A tryptophan on a helix of the target, a DUF3067 domain-containing protein, sat where both chains of an antibody Fv converged. The light chain (LC) leaned against it, while the long CDR-H3 of the heavy chain (HC) hydrogen-bonded to its backbone and went on to pair with a target strand.

Target sequence: MTGEDLRQLLLNKWGRSYDVQLRRTQGKIFLQVMWKYLEQASFPLSEAEYKAHLDSIASYLNEFGGVGQVRTYITQTRDRPRLGKAVSIPLDLGERASEWLL

Starting Fv: VH: EVQLVESGGGLVQPGGSLRLSCAASGFTFSEFKMNWVRQAPGKGLEWVGEIKNKKRSYTTHYAESVKGRFTISRDDSKNSLYLQMNSLKTEDTAVYYCARLVSAKIKFVIDDEKEDPWGQGTTVTVSS VL: DIVMTQTPLSLSVTPGQPASISCKSSQSLLASLGVLFLNWVLQKPGQSPQRLIYEASYLDSGVPDRFSGSGSGTDFTLKISRVEAEDVGVYYCMQLFSLPTFGQGTKLEIK

Predicted complex (target, then binder):
């Protein structure tokens, strides 16, 4: 998975280049699809910065085995990011990631 | 407030046994690997062992100096970590700390649990 | 086991002067994604150990910016740009690449 593949997954599902973030909280790791998006005038990143950020996220998912979980969750969810409420995708990552981040 | 509090230390004769406890609060204890670290009087820090979370089957690892004599366990329902010490030797005399030692920063990961807390320690003295 | 070697083992510094502590590992602590599994821990007199620096160079919350960490691979350095009386204690490097191991410690004292 590349950052561009991840962007296309978001576009195909919801029609917008949503911001994404990885978050560790309460000992668990989530990919959060945020309600802000690149096509918004107030979005804080340039398109180049957004693409670089997605490449970093994709690299993490490739390294720790999160790609399939993300594709499946996004494909199946009926939720959409909305103001103040991200779509939070729980990740069950490989032993190395959970040991290092937990 | 994240806290770790050790207890159960004391004076014991060589060959004896002692059980240490560590009470955890302020974080989701059950999701974290936990560690025991010790410090002999006037010496440096020495890692004793670890116990992983339930997802990793509570797998344990030990320093060679304690393997076969010490057993780490946990009770996630009580937010508690334990160290069972058997066949104690005078060289096991130390302050024993429980600690959460797993923390790496990945630039693009937002980490709400940044602390690697250590307890205050409990003293074990092994002497005749 | 990964052996961690600190130099010097003892350091006596005049207040306001810089200090530098070296830590070398027997194998690389650099993992995928550029993650460095090297922390610095300070034990002040009569206190429990506390982490100062994680991933070789990131300061923990509340650590003064006169502390800095650097290095990669097998060679790491902790620097204090201007030593203060509160900096007294024993500094340990610790690796988390495999089963944790510590350096011998560097005792920092004020002249």
């Amino acid at each position: 998975m590349t950052g561009e593949d991840l962007r296309q997954l978001l576009l195909n599902k919801w029609g917008r280049s949503y911001d994404v973030q990885l978050r560790r909280t309460q000992g668990k790791i989530f990919l959060q699809v945020m309600w802000k998006y690149l096509e918004q005038a107030s979005f804080p990143l340039s398109e180049a910065e957004y693409k670089a950020h997605l490449d970093s996220i994709a690299s993490y998912l490739n390294e720790f085995g999160g790609v399939g979980q993300v594709r499946t969750y996004i494909t199946q969810t009926r939720d959409r990011p909305r103001l103040g409420k991200a779509v939070s995708i729980p990740l069950d990552l490989g032993e190395r990631a959970s040991e290092w981040l937990l | 407030e994240v806290q770790l509090v050790e207890s159960g230390g004391g004076l014991v004769q060589p060959g004896g046994s002692l059980r240490l406890s560590c009470a955890a609060s302020g974080f989701t204890f059950s999701e974290f690997k936990m560690n025991w670290v010790r410090q002999a009087p006037g010496k440096g820090l020495e890692w004793v062992g670890e116990i992983k979370n339930k997802k990793r089957s509570y797998t344990t690892h030990y320093a060679e100096s304690v393997k076969g004599r010490f057993t780490i366990s946990r009770d996630d329902s009580k937010n508690s970590l334990y160290l069972q010490m058997n066949s104690l030797k005078t060289e096991d005399t130390a302050v024993y700390y429980c600690a959460r030692l797993v923390s790496a920063k990945i630039k693009f990961v937002i980490d709400d649990e940044k602390e690697d807390p250590w307890g205050q320690g409990t003293t074990v003295t092994v002497s005749s | 086991d990964i052996v961690m070697t600190q130099t010097p083992l003892s350091l006596s510094v005049t207040p306001g002067q810089p200090a530098s502590i070296s830590c070398k590992s027997s194998q690389s602590l650099l993992a995928s994604l550029g993650v460095l599994f090297l922390n610095w821990v300070l034990q002040k007199p009569g206190q429990s150990p506390q982490r100062l620096i994680y991933e070789a160079s990131y300061l923990d919350s509340g650590v003064p910016d006169r502390f800095s960490g650097s290095g990669s691979g097998t060679d790491f350095t902790l620097k204090i740009s201007r030593v203060e009386a509160e900096d007294v204690g024993v500094y340990y490097c610790m690796q988390l690449f495999s089963l944790p191991t510590f350096g011998q410690g560097t005792k920092l004292e004020i002249k």

All structures and binding effects here were computed, not measured. Numbering is sequential along each chain rather than by an antibody scheme. Binder residues carry HC or LC, and unprefixed residues belong to the target.

## Trial 1: HC V102P/D111P

Two prolines entered CDR-H3, where HC Val102 had touched Leu101 and HC Asp111 had formed a salt bridge with Arg24. The predicted effect on binding was strongly unfavorable, and the start remained the working design. No reliable pose emerged. Proline restricts the backbone and lacks an amide hydrogen, so either substitution may have distorted the loop.

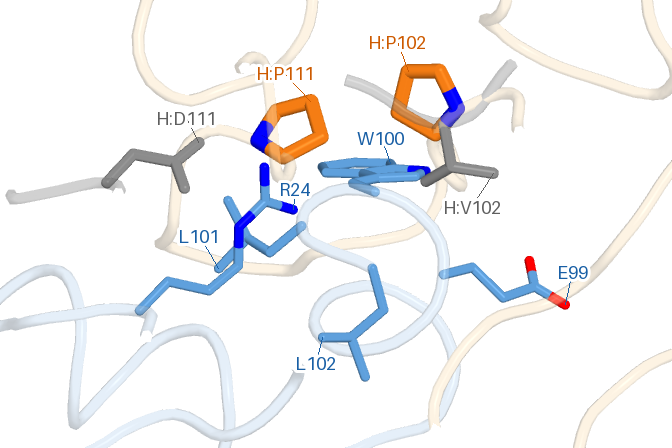
HC V102P/D111P laid onto the earlier pose near Arg24 and Leu101, with old side chains gray, new ones orange and target residues blue. In every panel, a dashed line is a polar contact in that particular model; the description keeps to bonds found in a majority of the models.

## Trial 2: HC F108H/LC L33V

HC Phe108 had rested against Leu22, Ser56 and Tyr60, and LC Leu33 against Ser59, Tyr60, Glu63 and Phe64. With both shortened, predicted affinity roughly held, and the pair was not kept. Each smaller residue touched less of the target but retained Tyr60. A new salt bridge from HC Lys33 to Glu99 may have offset the lost packing.

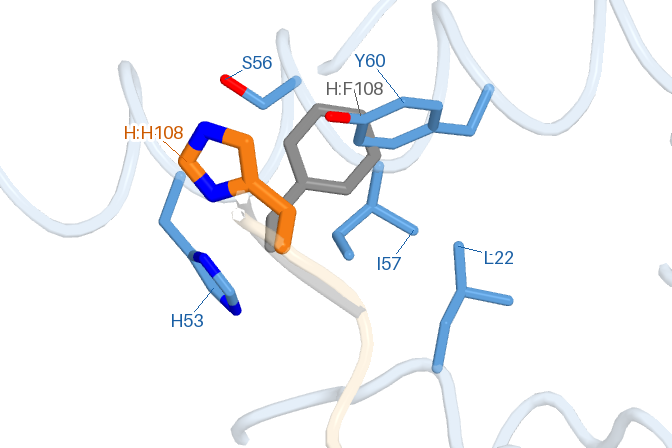
HC F108H beside Leu22, Ser56 and Tyr60.

## Trial 3: HC E31N/E113T

Both glutamates had faced a target turn, HC Glu31 touching Gly27 and Lys28, and HC Glu113 hydrogen-bonding to Arg24 and the backbone of Gln26 and Gly27. Modelled binding was about preserved, and the working design stood. HC Thr113 only grazed Arg24, but HC Asn31 and HC Thr28 gained hydrogen bonds to Gln26, suggesting that this edge could trade one polar arrangement for another.

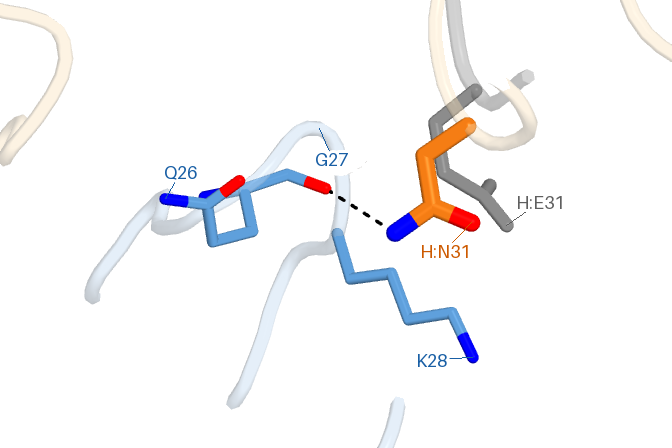
HC E31N beside Gln26, Gly27 and Lys28.

## Trial 4: HC D111Y

Tyrosine replaced the aspartate that had paired with Arg24. The computed effect on binding was favorable, and the substitution was carried forward. HC Tyr111 lay against both Arg24 and Leu101, and HC Phe32 picked up Gln26. An aromatic ring can cover an arginine and a neighboring aliphatic side chain together, which was apparently worth more than the salt bridge.

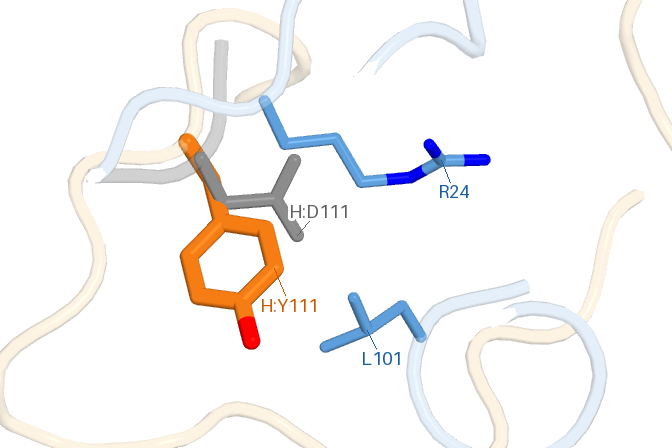
HC D111Y with Arg24 and Leu101.

## Trial 5: HC D112Y

The next aspartate had made a salt bridge to Arg23, a hydrogen bond to Thr25 and a backbone pairing with Arg24. As a result of its change to tyrosine, predicted affinity decreased, so the aspartate stayed. HC Tyr112 merely brushed Arg24. The ring probably could not replace a small acid matched to both the charge and the hydrogen bonding of this strand.

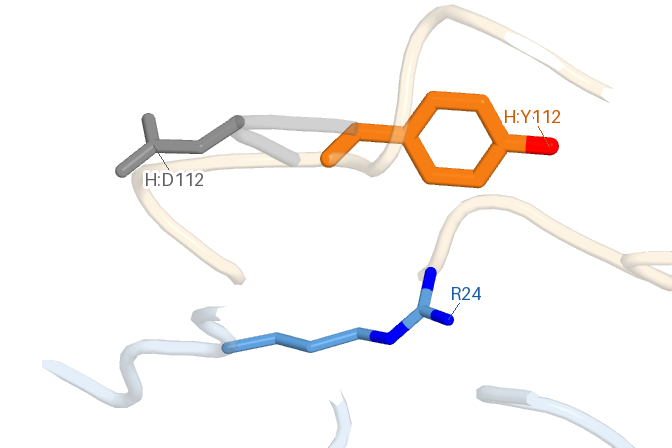
HC D112Y near Arg24, with the old binder laid onto the new pose.

## Trial 6: HC I106L

HC Ile106, which had contacted Tyr60 and Leu101, became its isomer. Modelled binding improved, and leucine joined the working design. It kept both contacts and added Phe64 and Trp100, while HC Lys33 gained a backbone hydrogen bond with Leu102. Moving the branch one carbon outward seemed to fit this hydrophobic patch better, although HC Lys52 lost Glu95 and HC Phe108 lost Leu22.

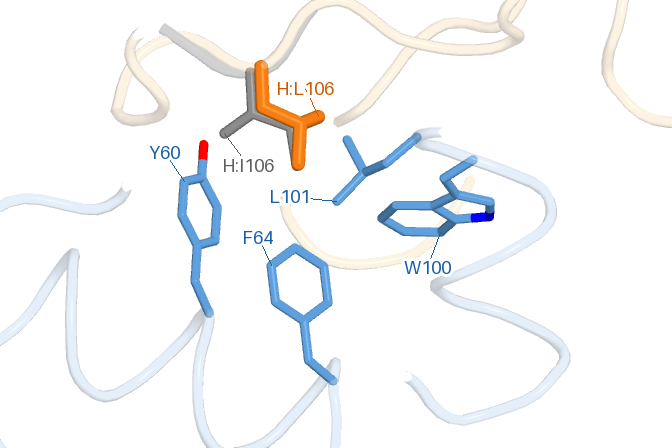
HC I106L among Tyr60, Phe64, Trp100 and Leu101.

## Trial 7: LC L33Y

Tyrosine replaced the CDR-L1 leucine, which now lay along Ser59, Tyr60 and Glu63. The predicted effect was strongly unfavorable, and leucine was retained. LC Tyr33 touched Glu63 and Phe64 but left Ser59 and Tyr60, and HC contacts with Leu102 disappeared. The ring was probably too large for the leucine's seat and shifted the Fv.

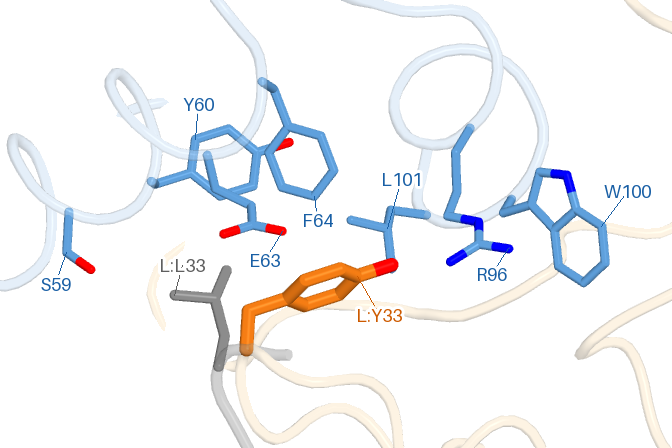
LC L33Y beside Ser59, Tyr60, Glu63 and Phe64.

## Trial 8: HC D112E/LC L33W

This pair lengthened the acid facing Arg23 and Thr25 and enlarged the leucine on Ser59, Tyr60 and Glu63. Computed affinity fell sharply, and neither substitution was kept. HC Glu112 reproduced the aspartate's contacts, whereas LC Trp33 moved to Phe64 and Trp100, and the Leu102 contacts vanished again. The resemblance to trial 7 pointed to the bulky ring, though the glutamate was not tested alone.

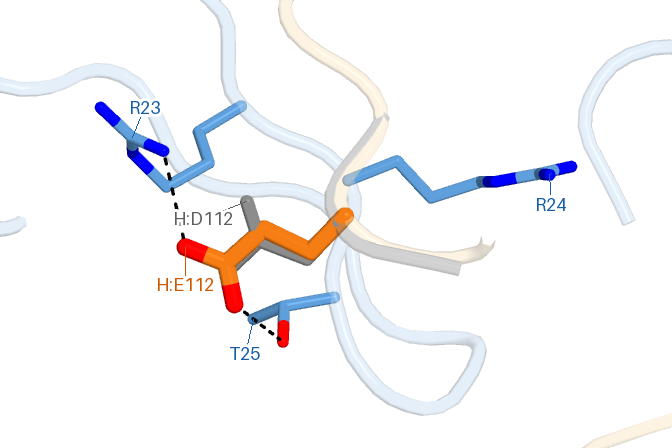
HC D112E with Arg23, Arg24 and Thr25.

## Trial 9: HC F108W/V109I

Two CDR-H3 neighbors grew: HC Phe108, then on Ser56 and Tyr60, and HC Val109, on Leu22, Arg23 and Tyr60. Predicted binding improved, and both substitutions were carried forward. HC Trp108 extended to His53 and hydrogen-bonded through its backbone to Tyr60, while HC Ile109 reached Leu101, which HC Tyr111 relinquished. Fuller packing between strand and helices was the likely reason, but the credit could not be divided.

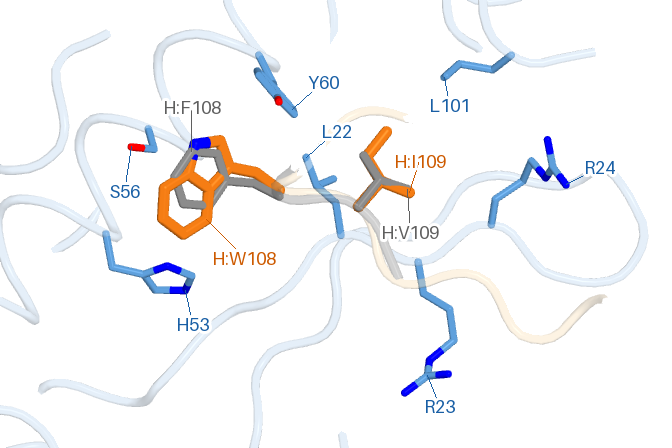
HC F108W/V109I among Leu22, His53, Ser56, Tyr60 and Leu101.

## Trial 10: HC R56D/L106R

HC Arg56 had formed salt bridges with Glu95 and Glu99, and HC Leu106 had sat among Tyr60, Phe64, Trp100 and Leu101. The modelled effect of replacing them was strongly unfavorable, and the pair was dropped. The complex could not be placed with confidence. An acid facing acids and a charge in a hydrophobic patch were both plausible causes.

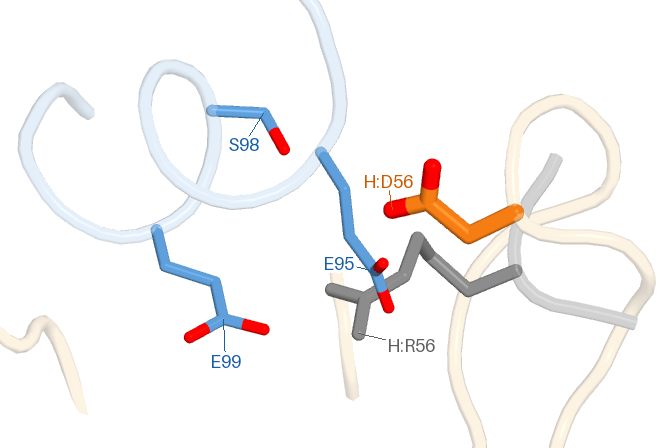
HC R56D near Glu95, Ser98 and Glu99.

## Trial 11: HC K52G

Glycine removed the CDR-H2 side chain that had formed a salt bridge with Glu99. As a result, expected affinity decreased, and lysine stayed. HC Gly52 made no consistent contact with the target. Losing a positive charge beside the acidic helix probably explained this, perhaps along with a looser loop.

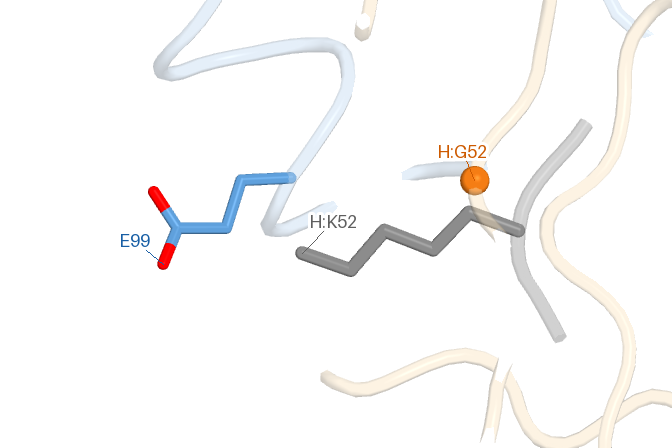
HC K52G near Glu99.

## Trial 12: HC D112W

Tryptophan replaced the aspartate that had engaged Arg23, Arg24 and Thr25. Predicted binding was severely impaired, leaving the working design unchanged. HC Trp112 kept the packing and backbone pairing but lost the Arg23 salt bridge and Thr25 hydrogen bond, and HC Ile110 slipped off Arg23. Both aromatics tried here lost those polar bonds, a likely shared cause, though the contacts did not explain tryptophan's larger penalty.

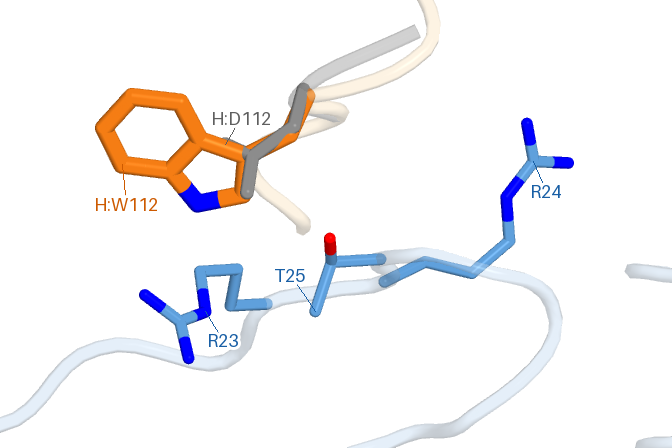
HC D112W with Arg23, Arg24 and Thr25.

## Trial 13: HC R100W

HC Arg100, at the base of CDR-H3, had held its positive charge close to Arg24. The computed effect of tryptophan there was favorable, and it entered the working design. HC Trp100 scarcely reached Arg24, while HC Ala104 regained packing on the target's Trp100. Relief of repulsion probably contributed, and the ring may also have supported the loop.

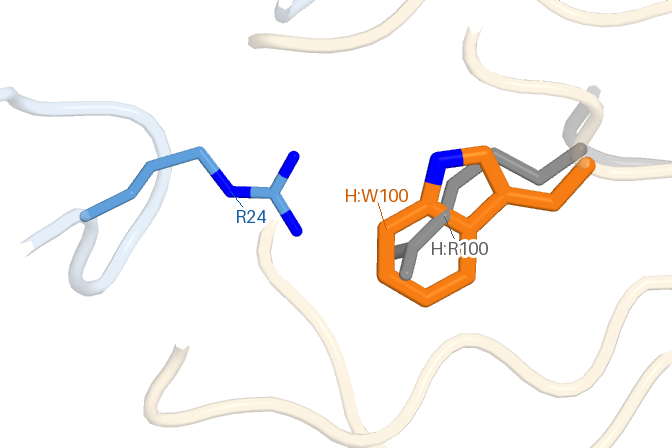
HC R100W near Arg24.

## Trial 14: HC V102Y

Tyrosine replaced the valine resting on Leu101. Predicted affinity decreased as a result, so valine remained. HC Tyr102 lay against Arg24 and hydrogen-bonded to it but left Leu101, and HC Ser103 lost its backbone bond with the target's Trp100. The new contacts apparently did not repay the loosened hold on that helix.

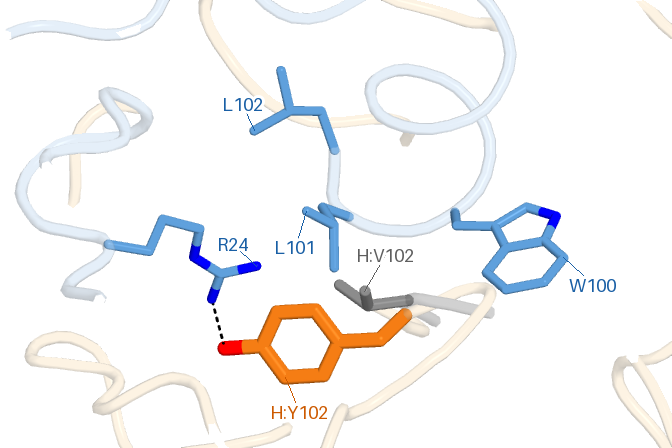
HC V102Y among target Arg24, Trp100, Leu101 and Leu102.

## Trial 15: HC W100D

The tryptophan that had skimmed Arg24 became aspartate. Modelled binding was impaired, and tryptophan was kept. HC Asp100 found no stable target partner, even in Arg24, and gains elsewhere with Leu102 and Glu95 did not compensate. If charge alone had mattered, an acid should have served well, so the tryptophan's bulk probably helped in a way the target contacts did not show.

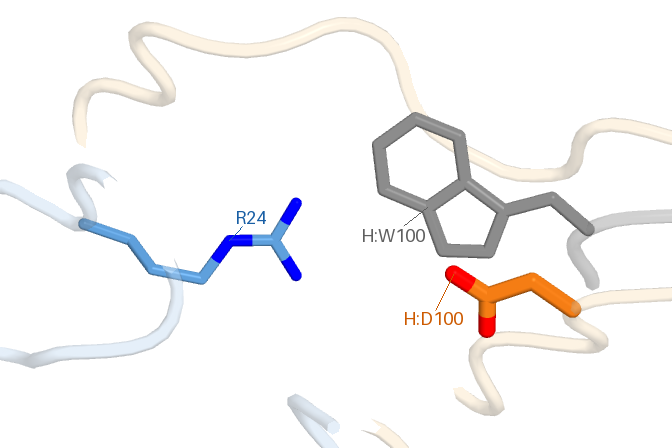
HC W100D near Arg24.

## The resulting design

The best design was that of trial 13, carrying HC R100W/I106L/F108W/V109I/D111Y. It was predicted to bind far better than the start, with a confidently modelled interface.

Final Fv: VH: EVQLVESGGGLVQPGGSLRLSCAASGFTFSEFKMNWVRQAPGKGLEWVGEIKNKKRSYTTHYAESVKGRFTISRDDSKNSLYLQMNSLKTEDTAVYYCAWLVSAKLKWIIYDEKEDPWGQGTTVTVSS VL: DIVMTQTPLSLSVTPGQPASISCKSSQSLLASLGVLFLNWVLQKPGQSPQRLIYEASYLDSGVPDRFSGSGSGTDFTLKISRVEAEDVGVYYCMQLFSLPTFGQGTKLEIK

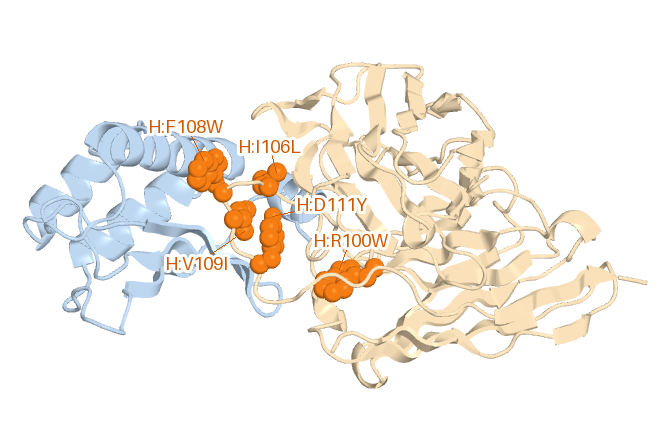
The whole final complex, with the target pale blue, the binder pale orange and side chains differing from the start as orange spheres.

The predictions favored a CDR-H3 paired with the Leu22–Arg24 strand through the backbones of HC Ile110 and HC Asp112, with an acid at HC 112 to engage Arg23 and Thr25. Beside it, they favored fitted hydrophobic side chains around Tyr60 and Leu101: valine at HC 102, leucine at HC 106, and tryptophan with isoleucine at HC 108 and 109. Near Arg24, aromatics at HC 100 and 111 outranked the charged residues tried.

The acidic stretch from Asp92 to Glu99 suited a basic CDR-H2, including HC Lys52, although the final model drew its salt bridges there from HC Lys55 and HC Arg56. LC 33 suited a modest aliphatic side chain touching Tyr60, and the Gln26 turn tolerated some polar exchange. The predictions argued against aromatics at HC 102, HC 112 and LC 33 and, from paired substitutions only, against prolines at HC 102 and 111 or an acid at HC 56 with a charge at HC 106.